Scientist: The surface this nanobody covers is a mostly helical face of a YaaL family protein from a Clostridiaceae bacterium, where aromatic side chains lie among charged ones.

The target sequence is: MGAELVKYGPGNSIKPKSVKRPVFRRSRASAALTCEERHIIDAALRAKEEWLEAGINFEQVTDELLVDYYTYRMKACESKYTYFLRLAKTKGLSHYLQV

The starting nanobody is: QVQLQESGGGLVQAGGSLRLSCAASGTIFPALYDGWYRQAPGKQREWVAGIDIADDAEYADFVKGRFTISRDNAKNTVFLQMNSLKPEDTAVYYCNRVIPWLPPGDQPWGKGTQVTVSS

Folding the sequences together gives this model.
Amino acid sequence: MGAELVKYGPGNSIKPKSVKRPVFRRSRASAALTCEERHIIDAALRAKEEWLEAGINFEQVTDELLVDYYTYRMKACESKYTYFLRLAKTKGLSHYLQV
Amino acid sequence: QVQLQESGGGLVQAGGSLRLSCAASGTIFPALYDGWYRQAPGKQREWVAGIDIADDAEYADFVKGRFTISRDNAKNTVFLQMNSLKPEDTAVYYCNRVIPWLPPGDQPWGKGTQVTVSS
């Protein structure tokens, strides 16, 4: 299984090559991070995962109340992710949270 | 399910301005990332500008200083303000968004809007 090029749309279009690549080194840099910095990164990544899970569920449910529930859930997750993403950018940590 | 519709293209003289819009329907949620791309005849589609969910914008070097991307979350619409247009900006402009729970091949694209800049 290859973690290949991410294509954004029909054809051969791709995101610009200025994308910061995930690097093995980041795991070692993560071990050198402060507790605050690690918390910010972890909170953002967890919020993103929760957002993804809520979105998958939203796409599958048909019951009106479950649609409402997942709608609110997704809004909460995106707000939390956006908050920690902005905080990470302010502290120069955004490369840990590749967009 | 999620559908994107570009508008605002047209014919304009060099030095003029256009404002493109990309309206999203079938969702009330913002995207992780919204991008503008363009494709001239016989050329590959190329990235022009993008904006992430934190409202950080980025631009290709060939449009920096002339184009501005923005977003209105209440309207679920992304805009591209194009100033100081040049004949080489002539292309079909497409919008695209990244939705976290969709596979890369299922990410929505608009149908495009033609921008033609005459001398």

With each chain numbered sequentially, not by an antibody scheme, how do they meet?

Colleague: All structures and binding outcomes here are computed, not measured. In the binder's CDR1, F29 lies against target F58, T71, M74 and K75. CDR2 presents aspartates to target R86 and K89, and all three loops touch target W51. Each step mutates the incumbent, the best binder so far.

Scientist: What happens with L32->I/D56->F/P104->R?

Colleague: Predicted binding is weaker. Binder L32 rests on target W51 and Y81, D56 forms a salt bridge with target K89, and P104 in CDR3 has no steady partner. The variant cannot be placed reliably, so its contacts are unknown and no single mutation takes the blame.

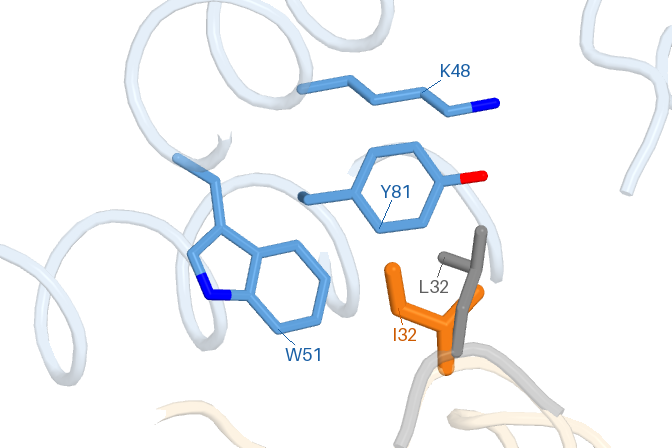
L32->I is overlaid on the earlier pose near target K48, W51 and Y81, with the old side chain gray, the new orange and the target's residues blue. Here and below, any dashes link polar atoms that lie close in one sampled model; only those that persist from model to model count as bonds in the text.

Scientist: And Y33->L/A54->R/N96->T?

Colleague: That ranks lower, with no dependable pose. Binder Y33 and N96 only graze the target, whereas A54 in CDR2 sits against target L85 and K89. Arginine there might bring crowding and charge repulsion, though this step doesn't isolate it.

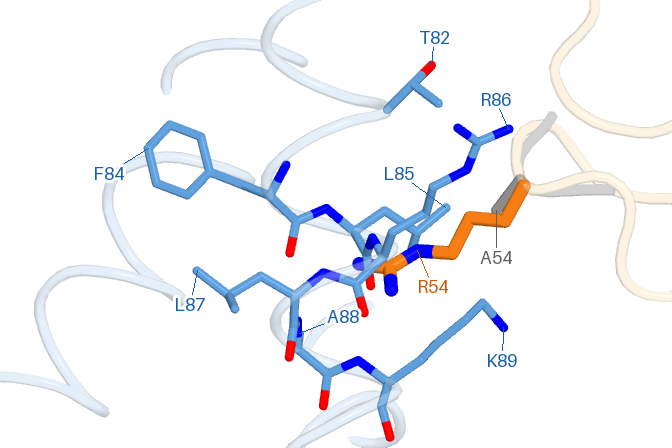
A54->R is overlaid on the earlier pose near target L85, R86 and K89.

Scientist: What does V98->N do alone?

Colleague: Predicted affinity is about the same, so the starting design stays. This CDR3 position trades packing on target Y8 for a faint touch of I14. As the pose shifts, binder P30 gains target W51 and I53 gains target E78, while F29 loses target T71 and K75. Those changes may cancel.

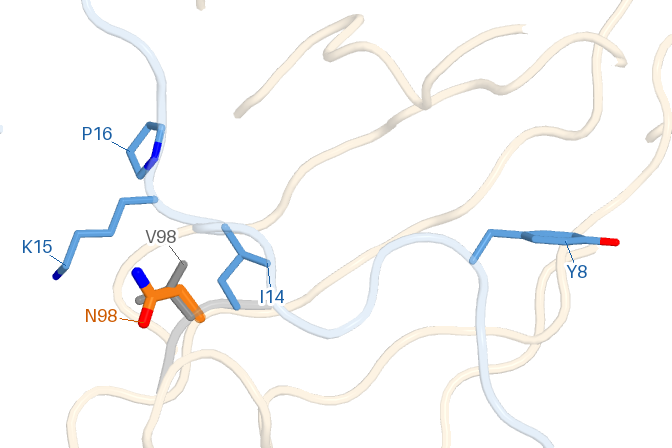
V98->N is shown with target Y8 and I14.

Scientist: How about F29->L/D52->I/I53->H?

Colleague: Predicted affinity is lower, and the new pose is uncertain. The mutations remove F29's ring, the charge that pairs binder D52 with target K89, and the aliphatic I53 that rests on target W51 and Y81. Any of these losses could matter.

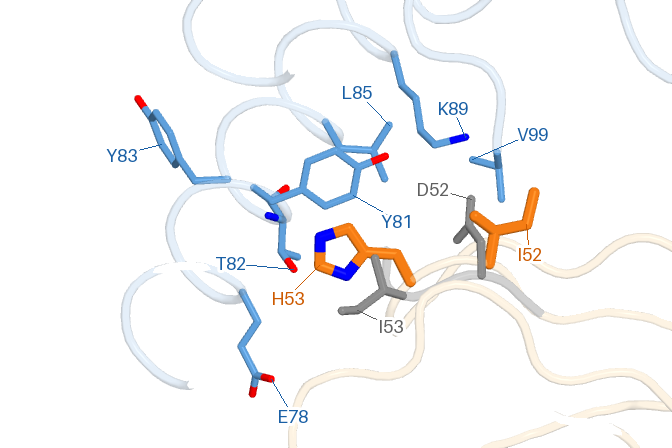
I53->H and D52->I are overlaid on the earlier pose near target Y81, L85 and K89.

Scientist: What comes of A54->G/D56->E/E58->P, all in CDR2?

Colleague: It ranks lower and has no reliable placement. Binder A54 loses the methyl facing target L85 and K89, and the acid paired with K89 grows longer. Binder E58 only skims target K15, but proline there, like glycine at 54, could alter the backbone's shape.

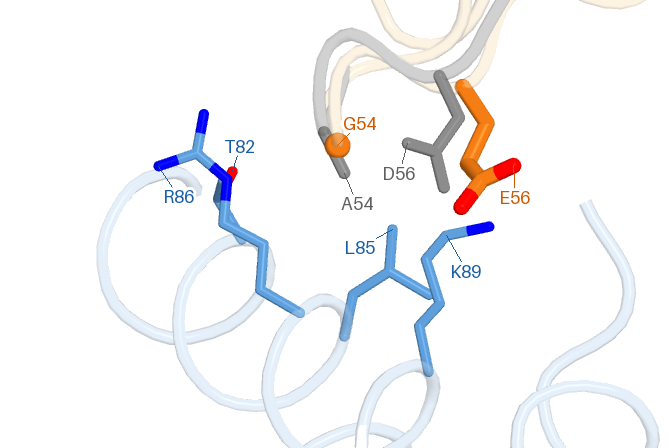
A54->G and D56->E are overlaid on the earlier pose beside target L85, R86 and K89.

Scientist: And D56->F/V98->N/P100->L?

Colleague: Predicted binding is stronger, and this becomes the incumbent. In CDR3, P100 touched only target W51, while L100 reaches target K48, W51 and L52. Binder F56 gives up the salt bridge but lies against target R86 and K89, whose long carbon stems can support a ring. Binder N98 meets target I14 instead of Y8.

The shifted pose adds contacts for binder P30, I53 and A54, although F29 loses target T71, M74 and K75. Since V98->N alone was neutral, broader packing at 56 or 100 is a plausible cause, but their shares can't be separated.

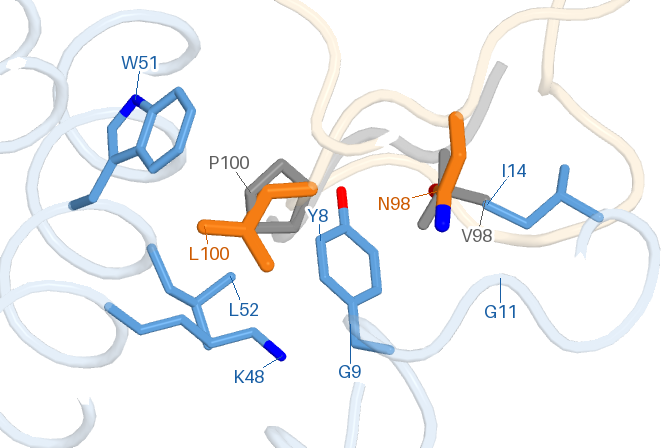
P100->L and V98->N are shown with target I14, K48, W51 and L52.

Scientist: From that incumbent, what about I53->S?

Colleague: Predicted binding is far weaker. Binder I53 fits against target W51, E78 and Y81, and small, polar serine probably cannot cover that largely aromatic patch. No trustworthy pose emerges.

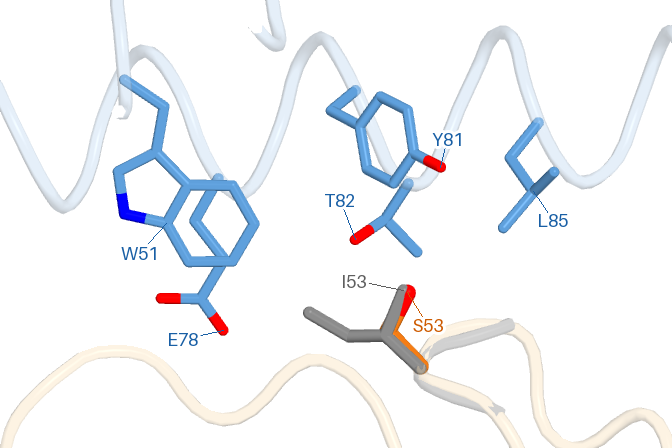
I53->S is overlaid on the earlier pose near target W51, E78 and Y81.

Scientist: What about P104->R by itself?

Colleague: It ranks about level and isn't kept. Proline brushes target N12, and arginine makes fuller contact with it in a shifted pose, apparently to little effect.

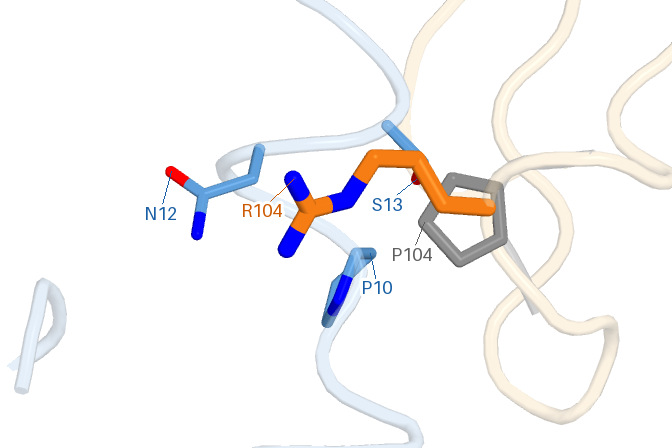
P104->R is shown with target P10, N12 and S13.

Scientist: How does E58->D fare?

Colleague: Predicted affinity hardly changes, so binder E58 stays. The shorter aspartate loses a salt bridge to target K15 and finds no steady replacement, suggesting that the bridge contributes little.

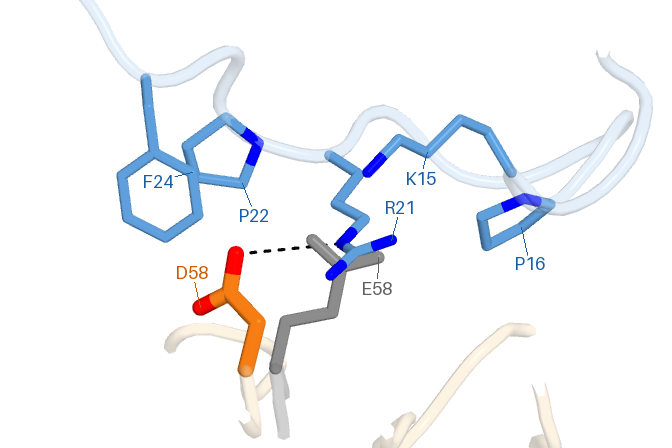
E58->D is shown with target K15, P16 and R21.

Scientist: And I53->W/N96->Q/L100->F?

Colleague: That ranks far lower, without a credible pose. Binder N96 has no steady contact, but I53 and L100 both adjoin target W51. Large rings may not fit where those aliphatic side chains do, though neither mutation is tested separately.

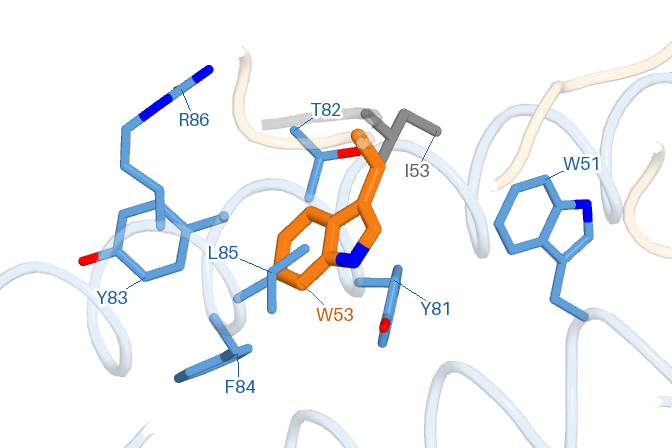
I53->W is overlaid on the earlier pose near target W51, Y81 and T82.

Scientist: What follows from E58->R/L100->P/L102->P?

Colleague: Much lower predicted affinity, with the placement unresolved. Binder position 58 turns positive where it paired with target K15, and the leucine spanning target K48, W51 and L52 is gone. Binder L102 has no steady partner, but two added prolines could distort CDR3.

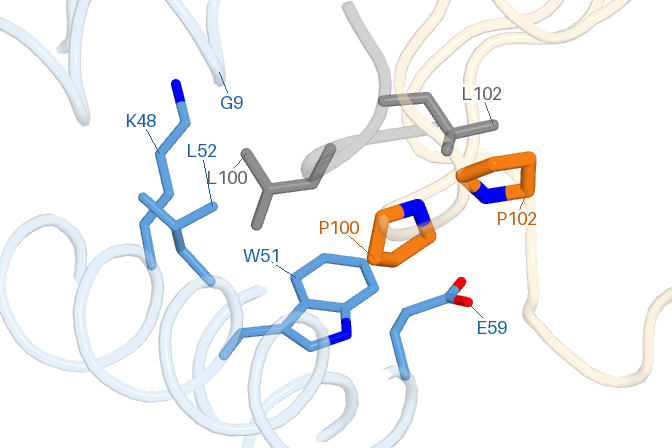
L100->P and L102->P are overlaid on the earlier pose near target K48, W51 and L52.

Scientist: What does L32->I do on its own?

Colleague: It ranks higher and is carried forward. Isoleucine keeps target W51 and Y81 and adds K48. The pose adjusts so that binder D52 also meets target L85, and I53 meets target T82. Branching nearer the backbone seems to suit this spot. The same mutation was in the first losing trio, so a group's result need not apply to each member.

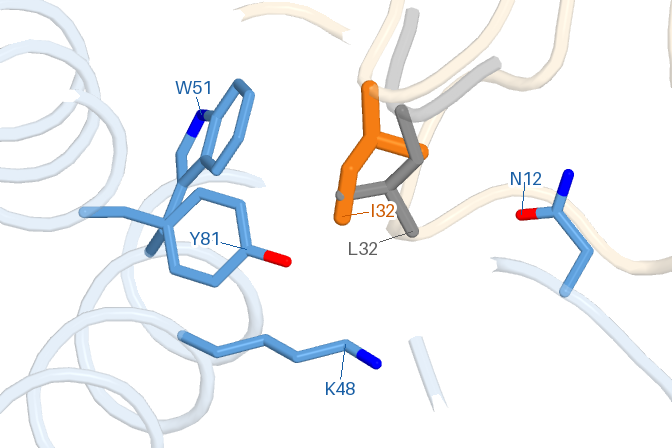
L32->I is shown with target K48, W51 and Y81.

Scientist: And E58->D in this new background?

Colleague: Predicted binding is essentially unchanged, and the incumbent stands. Neither acid holds a steady target contact here, which fits the indifference to length.

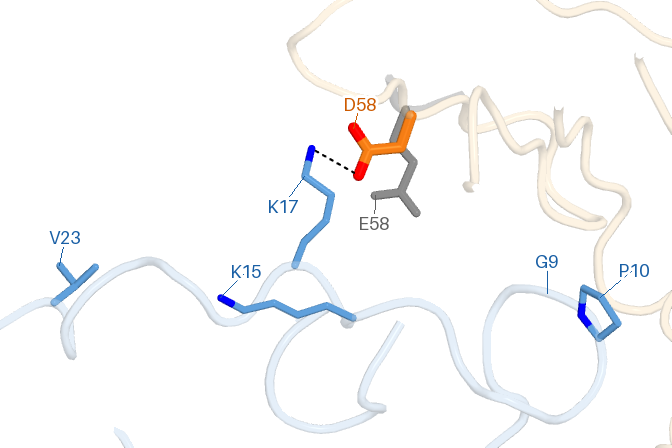
E58->D is shown with target G9, P10 and K15.

Scientist: How about F56->R?

Colleague: Predicted affinity is far lower. The binder's ring lay against target R86 and K89, so arginine puts a positive charge beside two others. Repulsion is a reasonable inference, given that aspartate and phenylalanine are both accommodated, but there is no reliable pose to confirm it.

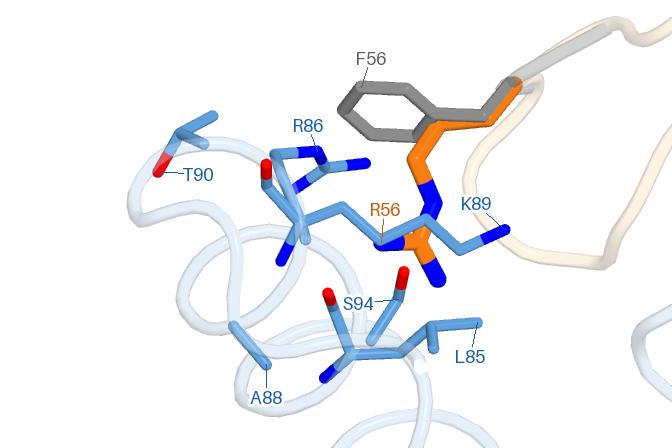
F56->R is overlaid on the earlier pose near target R86, K89 and T90.

Scientist: What happens with Y33->D/N98->V/L100->P?

Colleague: The design ranks far lower. Binder P100 retains target W51 but loses K48 and L52, while positions 33 and 98 have no steady contact before or after. Binder F29 regains target M74, but D52 and I53 lose target L85 and T82, respectively. Losing leucine is the likeliest cause, though it isn't isolated.

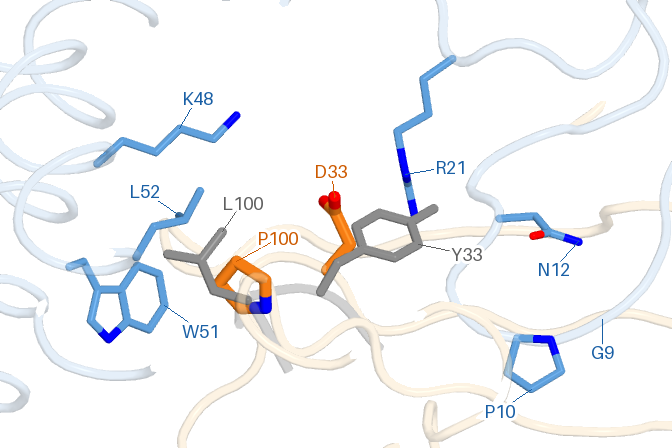
L100->P and Y33->D are shown with target K48, W51 and L52.

Scientist: And D52->N/E58->N/W101->S?

Colleague: Much weaker predicted binding, and no settled pose. In CDR3, W101 covers target W51, G55, E59 and M74 and hydrogen-bonds to E59. Serine is too small to span that surface. Neutralizing binder D52 also removes its salt bridge to target K89, so both may contribute, while binder E58 had no steady contact to lose.

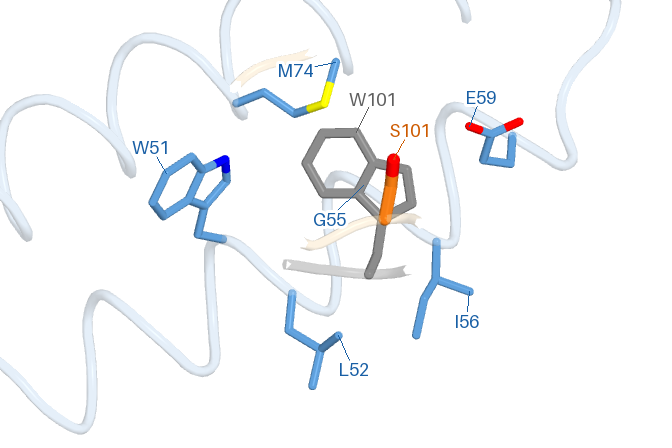
W101->S is overlaid on the earlier pose near target W51, G55, E59 and M74.

Scientist: What about A54->L?

Colleague: It ranks far lower. The binder's alanine nestles against target L85 and R86, where leucine probably lacks room despite the nonpolar neighbor. The variant's own contacts can't be assigned with confidence.

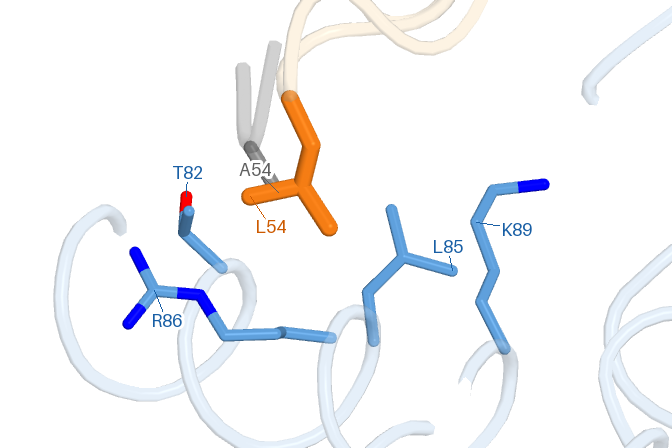
A54->L is shown with target T82, L85, R86 and K89.

Scientist: How does A31->G fare?

Colleague: Predicted affinity is higher, and the mutation is kept. Neither residue at this CDR1 position steadily touches the target, yet the pose shifts and binder F29 recovers target T71, M74 and K75. Glycine's backbone freedom may let the loop seat that ring more fully.

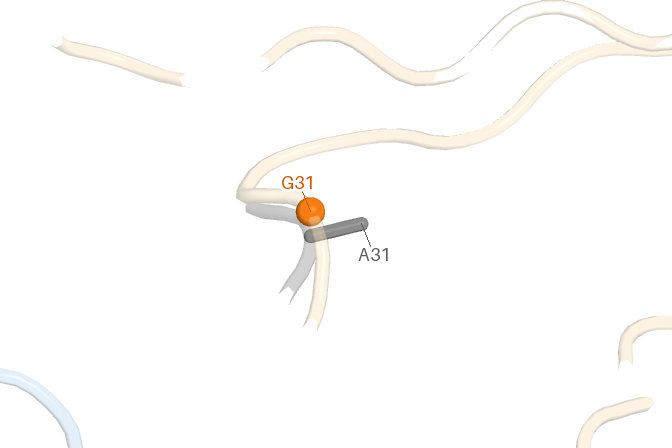
A31->G is shown with no target residue near enough to draw.

Scientist: Which design is best overall?

Colleague: The one carrying A31->G/L32->I/D56->F/V98->N/P100->L. Its predicted binding is far stronger than the starting design's, and its interface is modelled with confidence.

Its sequence is: QVQLQESGGGLVQAGGSLRLSCAASGTIFPGIYDGWYRQAPGKQREWVAGIDIADFAEYADFVKGRFTISRDNAKNTVFLQMNSLKPEDTAVYYCNRNILWLPPGDQPWGKGTQVTVSS

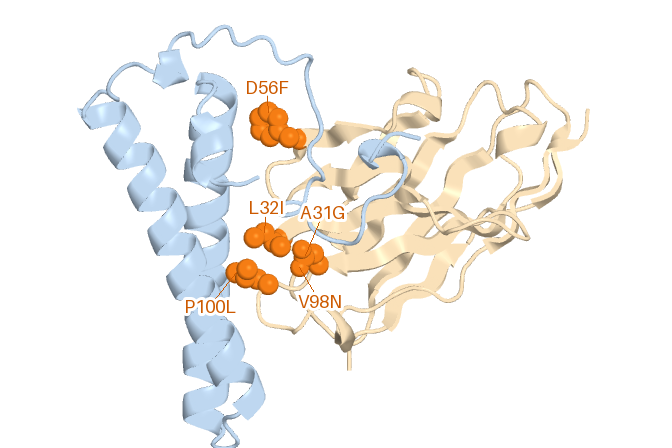
The final complex has the target in pale blue and the binder in pale orange, with side chains that differ from the start as orange spheres.

Scientist: So what does this target want from a binder?

Colleague: The predictions favor close nonpolar packing around target W51. Binder I32 and I53 share that ring and target Y81, L100 extends to target K48 and L52, and W101 supplies a broad surface plus a hydrogen bond to target E59. Glycine at binder 31 appears to help F29 cover target F58, T71, M74 and K75.

Near target L85, R86 and K89, the favored design has an acid at binder 52, a small alanine at 54 and phenylalanine at 56. The support for F29, D52, L100 and W101 comes from contacts and combined mutations, so it is less direct. The single mutations at binder 58, 98 and 104, which face the target's N-terminal stretch, change little.

The predictions argue most clearly against a small polar side chain at binder 53, bulk at 54 and positive charge at 56, and more tentatively against proline at 100.